A nanobody against a Flavobacterium sorting domain

This site asks a binder to cover exposed hydrophobic side chains while accommodating the lysines, threonines and polar backbone beside them. It lies on the strands and loops of the secretion system C-terminal sorting domain-containing protein from Flavobacterium aurantiibacter, and the binder is a nanobody. All structures and binding outcomes here are computed, not measured.

Target: MRFQAENLSTTEVFSNESVLVKKSENLLKVQSELHEITTVEIFDIQGRLIDKKRGLNAREVTFSLSNITQVLLVKVTSNTGATATKKMIW

Starting nanobody: QVQLQESGGGLVQAGGSLRLSCTASGRTSSIDLNGWFRQAPGKEREFVATVVVDNGFTDYADSVKGRFTISRDNAKNTVYLQMNSLKPEDTAVYYCAALVIDYGRYGGFYYYWGQGTQVTVSS

Computed backbone of the complex, before any changes:
């Protein structure tokens, strides 16, 4: 007889593991595995807002950024209100 | 939750060198990045250098590339800025910074700053 525990926390959690941020040339792409994205905010290392998209309902969001090497801080907000935070080298 | 203390500033002639130090205390294992910023009188604070703690990646403002080097001693929770070939335009208060990333469900980015150390480069 096989018992399986209910795994509700992993299916409901919008987390760093469920969100992928990647660079393709001048494009920063944000992909969400579990939930729709409503807002993406991109900051520089000083905390200054570089770019923001809000009012979204999408699993993928793309930004065109200047090709200047820097550390980017990315905050992704889901349709549940939960956030995922990433740092990346641009 | 993170306290930062800079040291090593002072007066130096153009062409000279200085080494700044910044020691962190408190919840230092939470630090994701260290950085150096500077502010000259009448100007906004500007980025100088950063180091990413977990992989050692460094980046510099164009104005200091090749002259300044950031490094970190993880055992001492101390970050350094070696400043060589100093110029009068490098005169500023230099601030150490730490960035803590809260990776939780409602997380964010938290910045901690030292009180600054004066660097004055005479011509």
């Amino acid at each position: 007889m096989r018992f399986q525990a209910e795994n509700l926390s992993t299916t409901e959690v919008f987390s760093n593991e469920s969100v992928l941020v990647k660079k393709s040339e001048n494009l920063l792409k944000v992909q969400s595995e579990l939930h729709e994205i409503t807002t993406v905010e991109i900051f520089d290392i000083q905390g200054r807002l570089i770019d923001k998209k809000r009012g979204l309902n999408a699993r993928e969001v793309t930004f065109s950024l200047s090709n200047i090497t820097q550390v980017l801080l990315v905050k992704v907000t889901s349709n549940t209100g939960a956030t995922a935070t990433k740092k990346m080298i641009w | 939750q993170v306290q930062l203390q800079e040291s090593g500033g002072g007066l130096v002639q153009a062409g000279g060198s200085l080494r700044l130090s910044c020691t962190a205390s408190g919840r230092t294992s939470s630090i994701d990045l260290n950085g150096w910023f500077r502010q000259a009188p009448g100007k906004e604070r500007e980025f100088v250098a950063t180091v990413v703690v977990d992989n050692g990646f460094t980046d510099y403002a164009d104005s200091v590339k090749g002259r300044f080097t950031i490094s970190r001693d993880n055992a001492k929770n101390t970050v350094y800025l070696q400043m060589n070939s100093l110029k009068p335009e490098d005169t500023a208060v230099y601030y150490c910074a730490a960035l803590v990333i809260d990776y939780g469900r409602y997380g964010g980015f938290y910045y901690y700053w030292g009180q600054g150390t004066q660097v004055t480069v005479s011509s």

Numbering is sequential along each chain, with no antibody scheme. At the start, the binder's L33, F57 and L99 cover target I45, V71, L73 and I89 between them. Its D32 and D54 pair with target K87, and CDR3 hydrogen-bonds to target T83. Each variant is compared with the reference, the best design so far.

The binder with L99K, in CDR3, is predicted to be a far weaker hit than the reference. The leucine rests against target L73, whereas the lysine variant finds no reliable pose. The likely cost is a charge placed against a hydrophobic surface.

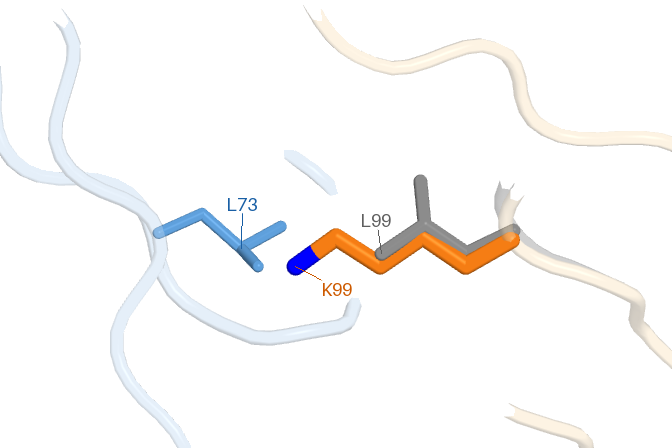
L99K near target L73, with the variant laid onto the earlier pose, the old side chain gray, the new one orange and target residues blue. In every panel, a dashed line is a polar contact in that particular model; the discussion ignores those that don't recur across predictions.

With L33W installed in CDR1, the model expects an inferior binder. The tryptophan keeps the leucine's contacts with target I45 and V71 and also reaches L73 and K87, but the binder's Y103 loses its hydrogen bond to K87. The larger ring may disturb its neighbours, so touching more of the target need not help.

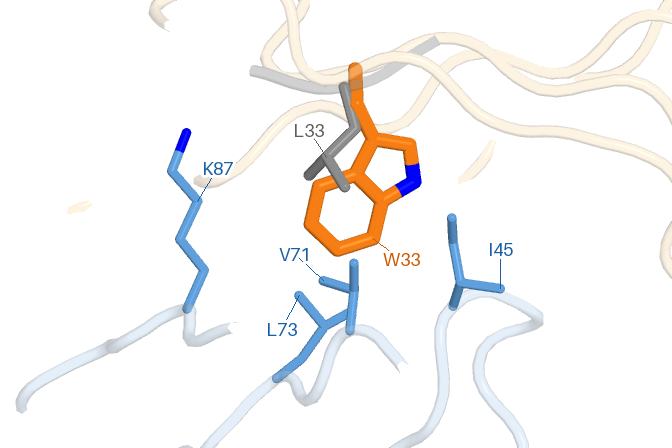
L33W with target I45, V71, L73 and K87.

With D59L applied in CDR2, predicted binding is greatly enhanced. The aspartate only grazes target T69 and Q70, while leucine settles against both and reaches V71. Elsewhere, the binder's V52 meets target K87, and its G107 gains a backbone hydrogen bond to T85. Leucine probably extends the hydrophobic cover where a carboxylate had no partner. This variant becomes the reference.

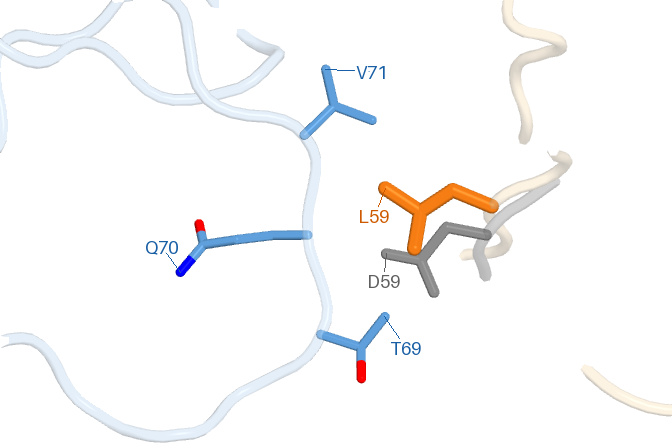
D59L with target T69, Q70 and V71.

G107Q, in CDR3, makes a weaker predicted hit. The glycine backbone hydrogen-bonds to target T83 and T85, but the glutamine loses these bonds and only brushes K75. Glycine may allow a close approach or a backbone conformation that a side chain hinders.

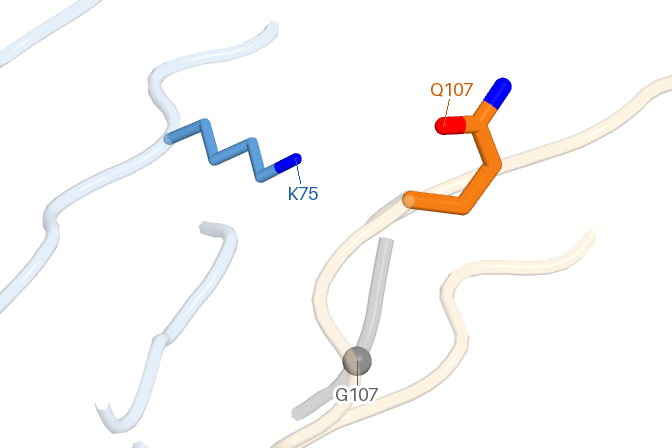
G107Q near target K75, with the old binder laid onto the new pose.

With Y103Q and F109W installed in CDR3, the binder is expected to prove superior. Glutamine gives up the tyrosine's hydrogen bond to target K87 and forms one with N16. Tryptophan stays on target F43 and L73 and trades G47 for T85, a mostly hydrophobic patch that plausibly suits a broad ring. Neither swap can take the credit alone, and both enter the reference.

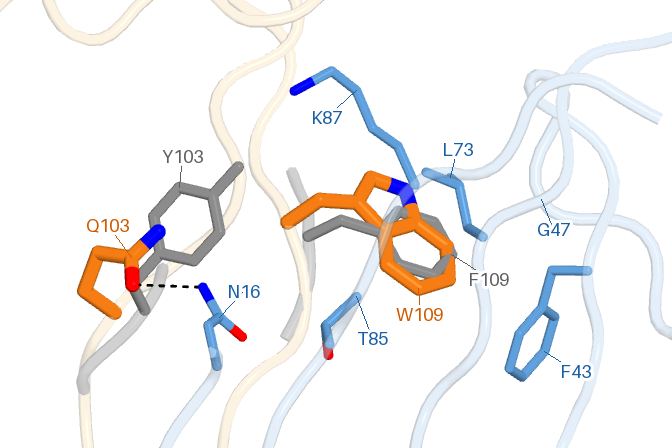
F109W and Y103Q with target N16, F43, G47, L73, T85 and K87.

With L59D and Q103G applied, modelled binding is sharply reduced. In the reference, the leucine lies on target T69 and Q70 and the glutamine bonds to N16, but the variant has no dependable pose to inspect. Undoing the earlier gain at 59 probably contributes, and the glycine may add to the loss.

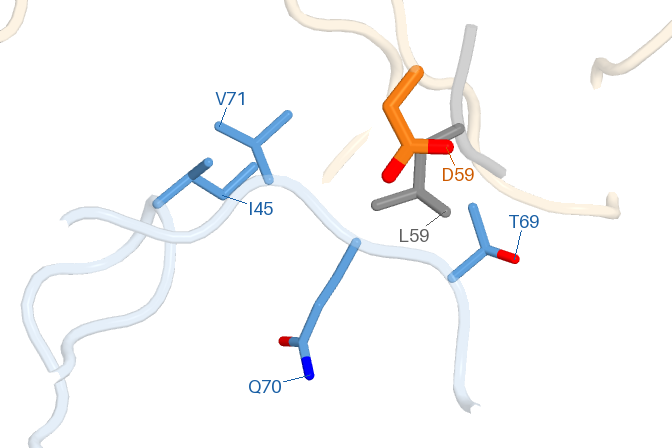
L59D with target I45, T69, Q70 and V71.

The binder with D54E, L59G, R105G and Y106L is predicted to be a much weaker hit. Its E54 keeps the salt bridge to target K87, but G59 lets go of T69 and Q70. In CDR3, G105 loses the arginine's contacts with target T80 and A82 and its backbone pairing with T83, although L106 picks up a backbone bond there. The pose shifts, perhaps because two separate parts of the interface lose side chains together.

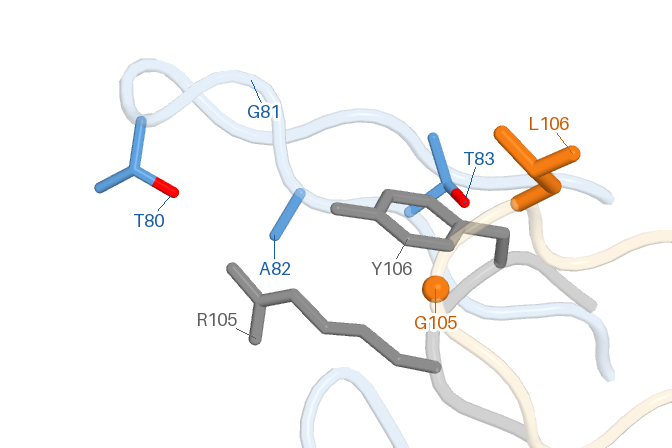
R105G and Y106L with target T80, G81, A82 and T83.

With L99I, I101R, Y106F and G108Y installed, all in CDR3, the model expects a markedly inferior binder. The pose moves, and residue 99 leaves target L73 for I45. While F106 meets target G81, Y108 loses the glycine's backbone bond to T85. The binder's I101 lay against target T85 and K87, and its replacement bonds to the T85 backbone but brings positive charge close to K87. Repulsion is one possible cause among several.

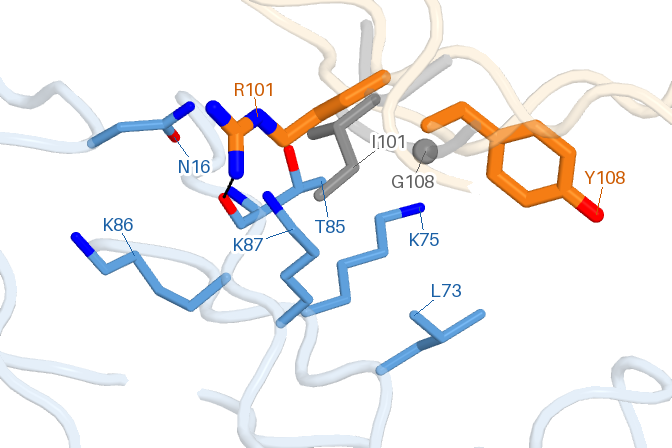
I101R and G108Y with target N16, L73, K75, T85, K86 and K87.

With L59D and Y111F applied, predicted binding falls steeply. The aspartate again makes only glancing contact with target T69 and Q70. In CDR3, phenylalanine lacks the tyrosine's hydroxyl, and the hydrogen bond to the backbone of target I45 disappears. The binder's L99 also comes off target L73, so several losses could share the blame.

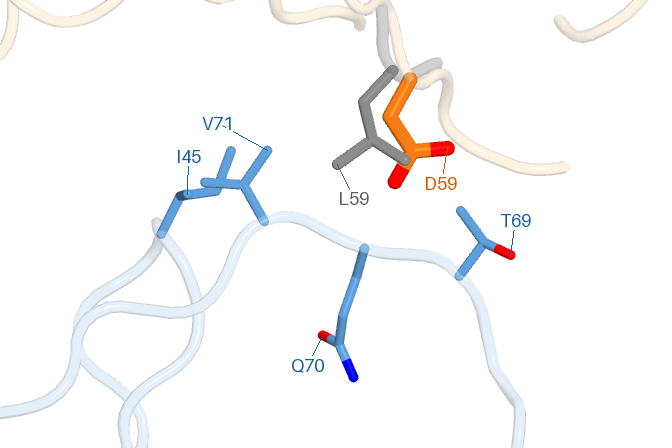
L59D with target I45, T69, Q70 and V71.

Y106P with G108R gives a far weaker predicted hit. Like the tyrosine, the proline makes little contact, while the arginine loses the glycine's backbone bond to target T85. The neighbouring R105 of the binder loses its hydrogen bonds to target T80 and T83. Proline restricts the backbone and has no amide hydrogen, so the pair may reshape this part of CDR3.

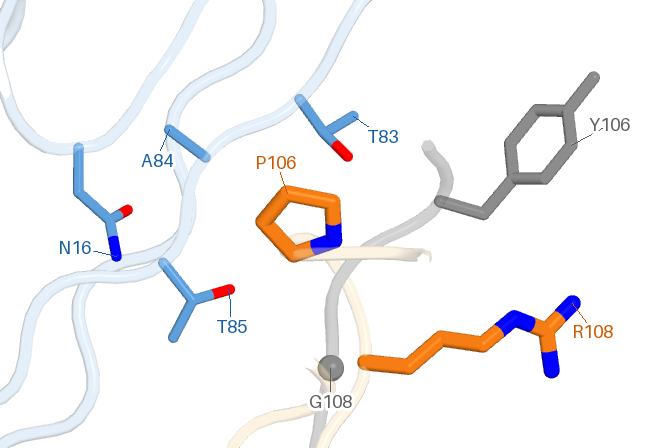
Y106P and G108R with target N16, T83, A84 and T85, with the old binder laid onto the new pose.

With L59D and D102T installed, the binder is expected to prove inferior. Residue 102, in CDR3, goes from no stable contact to skimming target T85, while the aspartate at 59 again gives up the packing on T69 and Q70. That loss is the likelier cause, given the effect of D59L alone.

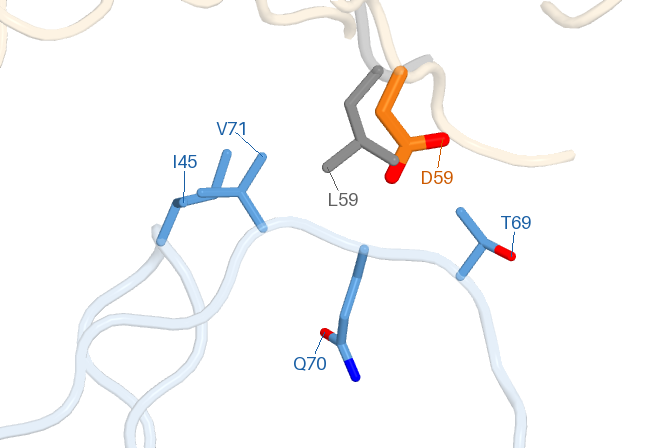
L59D with target I45, T69, Q70 and V71.

With D32S and D54E applied, modelled binding is strongly reduced. The binder's D32, in CDR1, both lies against target K87 and forms a salt bridge with it, whereas serine is neutral and hardly reaches it. Since E54 keeps its own bridge, suspicion falls on position 32, though the longer glutamate may also carry a cost.

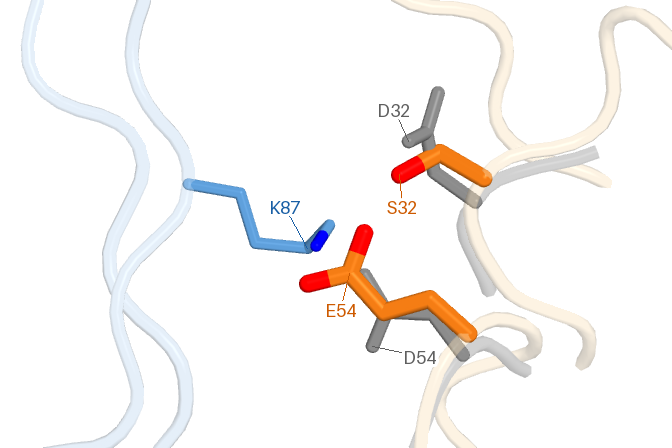
D32S and D54E with target K87.

The binder with N55E, F57Y, Q103R and G108D is predicted to be a stronger hit. In CDR2, E55 now rests on target I89, and Y57 keeps V71 and I89 while releasing T69. In CDR3, D108 trades the glycine's backbone bond to target T85 for a salt bridge with K75. The binder's R103 lies against target N16, close to the like charge of K87. The new salt bridge is an attractive explanation, but no variant isolates it. All four swaps join the reference.

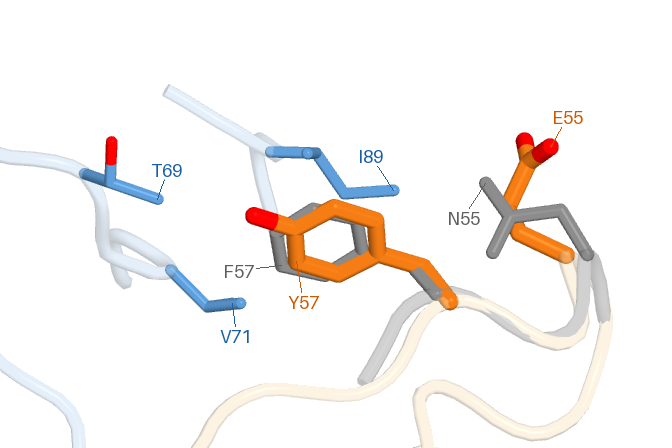
F57Y and N55E with target T69, V71 and I89.

With L59F and R103Y installed, the model expects an inferior binder. Phenylalanine keeps target T69 and Q70 and adds V71, while tyrosine stays on N16 and removes the like charge near K87. However, the binder's Y57 loses target V71, and E55 replaces D54 in pairing with K87. The ring at 59 may crowd CDR2, but the contacts give no clear explanation.

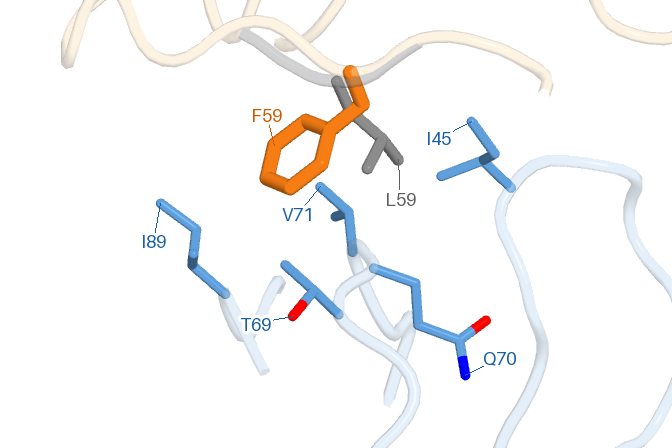
L59F with target I45, T69, Q70, V71 and I89.

With D32M, L59A, L99V and Y106T applied, predicted binding drops substantially. Methionine still touches target K87 but cannot form the salt bridge, and alanine scarcely reaches T69. Valine stays on target L73, while threonine exchanges packing on G81 and A82 for a backbone bond to T83. The pose shifts, and the binder's framework F47 leaves target I45 and Q46. Losses at several sites probably add up.

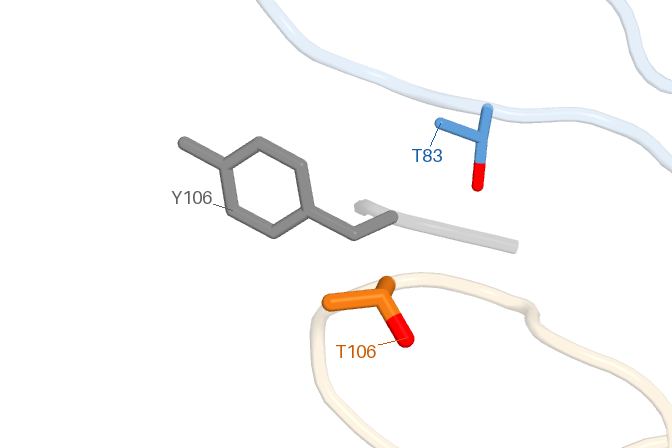
Y106T with target T83, with the old binder laid onto the new pose.

D32G with V52L makes a much weaker predicted hit. Glycine offers target K87 only a backbone hydrogen bond in place of the salt bridge. In CDR2, leucine keeps the valine's contacts with target K87 and I89 and adds V71. The binder's D54 also loses its bridge to K87, which E55 takes up. Disrupted pairing around that lysine is a plausible cause, although the bulkier leucine could contribute.

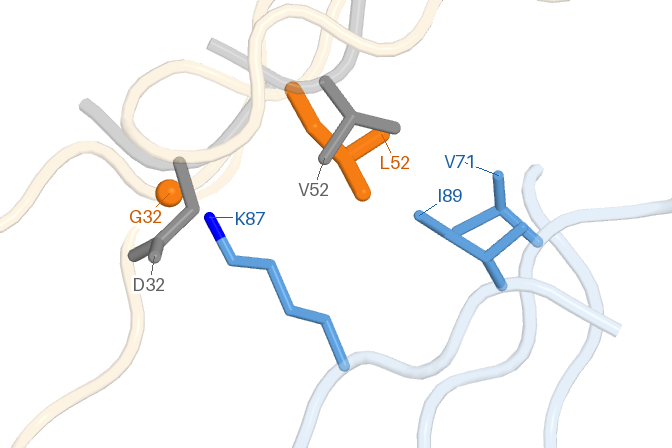
V52L and D32G with target V71, K87 and I89.

The best design overall is the reference carrying N55E, F57Y, D59L, Y103R, G108D and F109W. It has a confidently modelled interface and is predicted to bind far better than the starting nanobody.

Final nanobody: QVQLQESGGGLVQAGGSLRLSCTASGRTSSIDLNGWFRQAPGKEREFVATVVVDEGYTLYADSVKGRFTISRDNAKNTVYLQMNSLKPEDTAVYYCAALVIDRGRYGDWYYYWGQGTQVTVSS

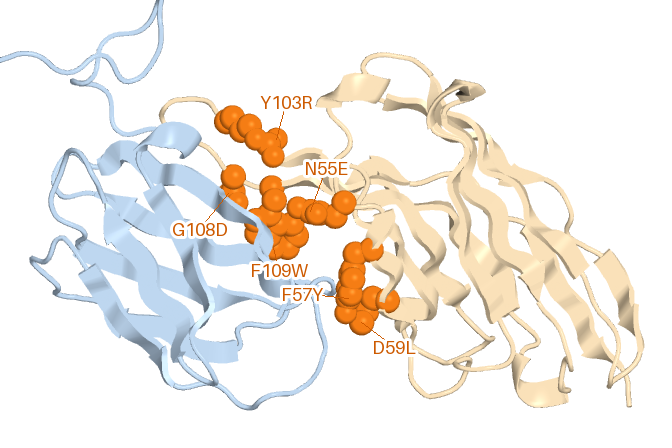
The final complex, with the target pale blue, the binder pale orange and the side chains that differ from the start as orange spheres.

The predictions favor hydrophobic cover of the right size. The clearest case is leucine at binder position 59, against target T69 and Q70, where every variant with an acidic, smaller or aromatic replacement fares worse. Leucine is also preferred to tryptophan at 33, on target I45, and to lysine at 99, on L73. The best design adds aromatic rings at 57, over target V71 and I89, and at 109, over F43 and L73, though neither swap is tested alone.

Around that cover, the predictions favor acids facing the target's lysines: binder D32 and D54 at K87 and, more tentatively, D108 at K75. Every variant that removes D32 does much worse, always alongside other swaps. CDR3 appears to need glycine at 107 and a backbone free to hydrogen-bond with target T83 and T85. The changes to avoid are charge against the hydrophobic patch, loss of the acid at 32, and bulk added simply to touch more of the target.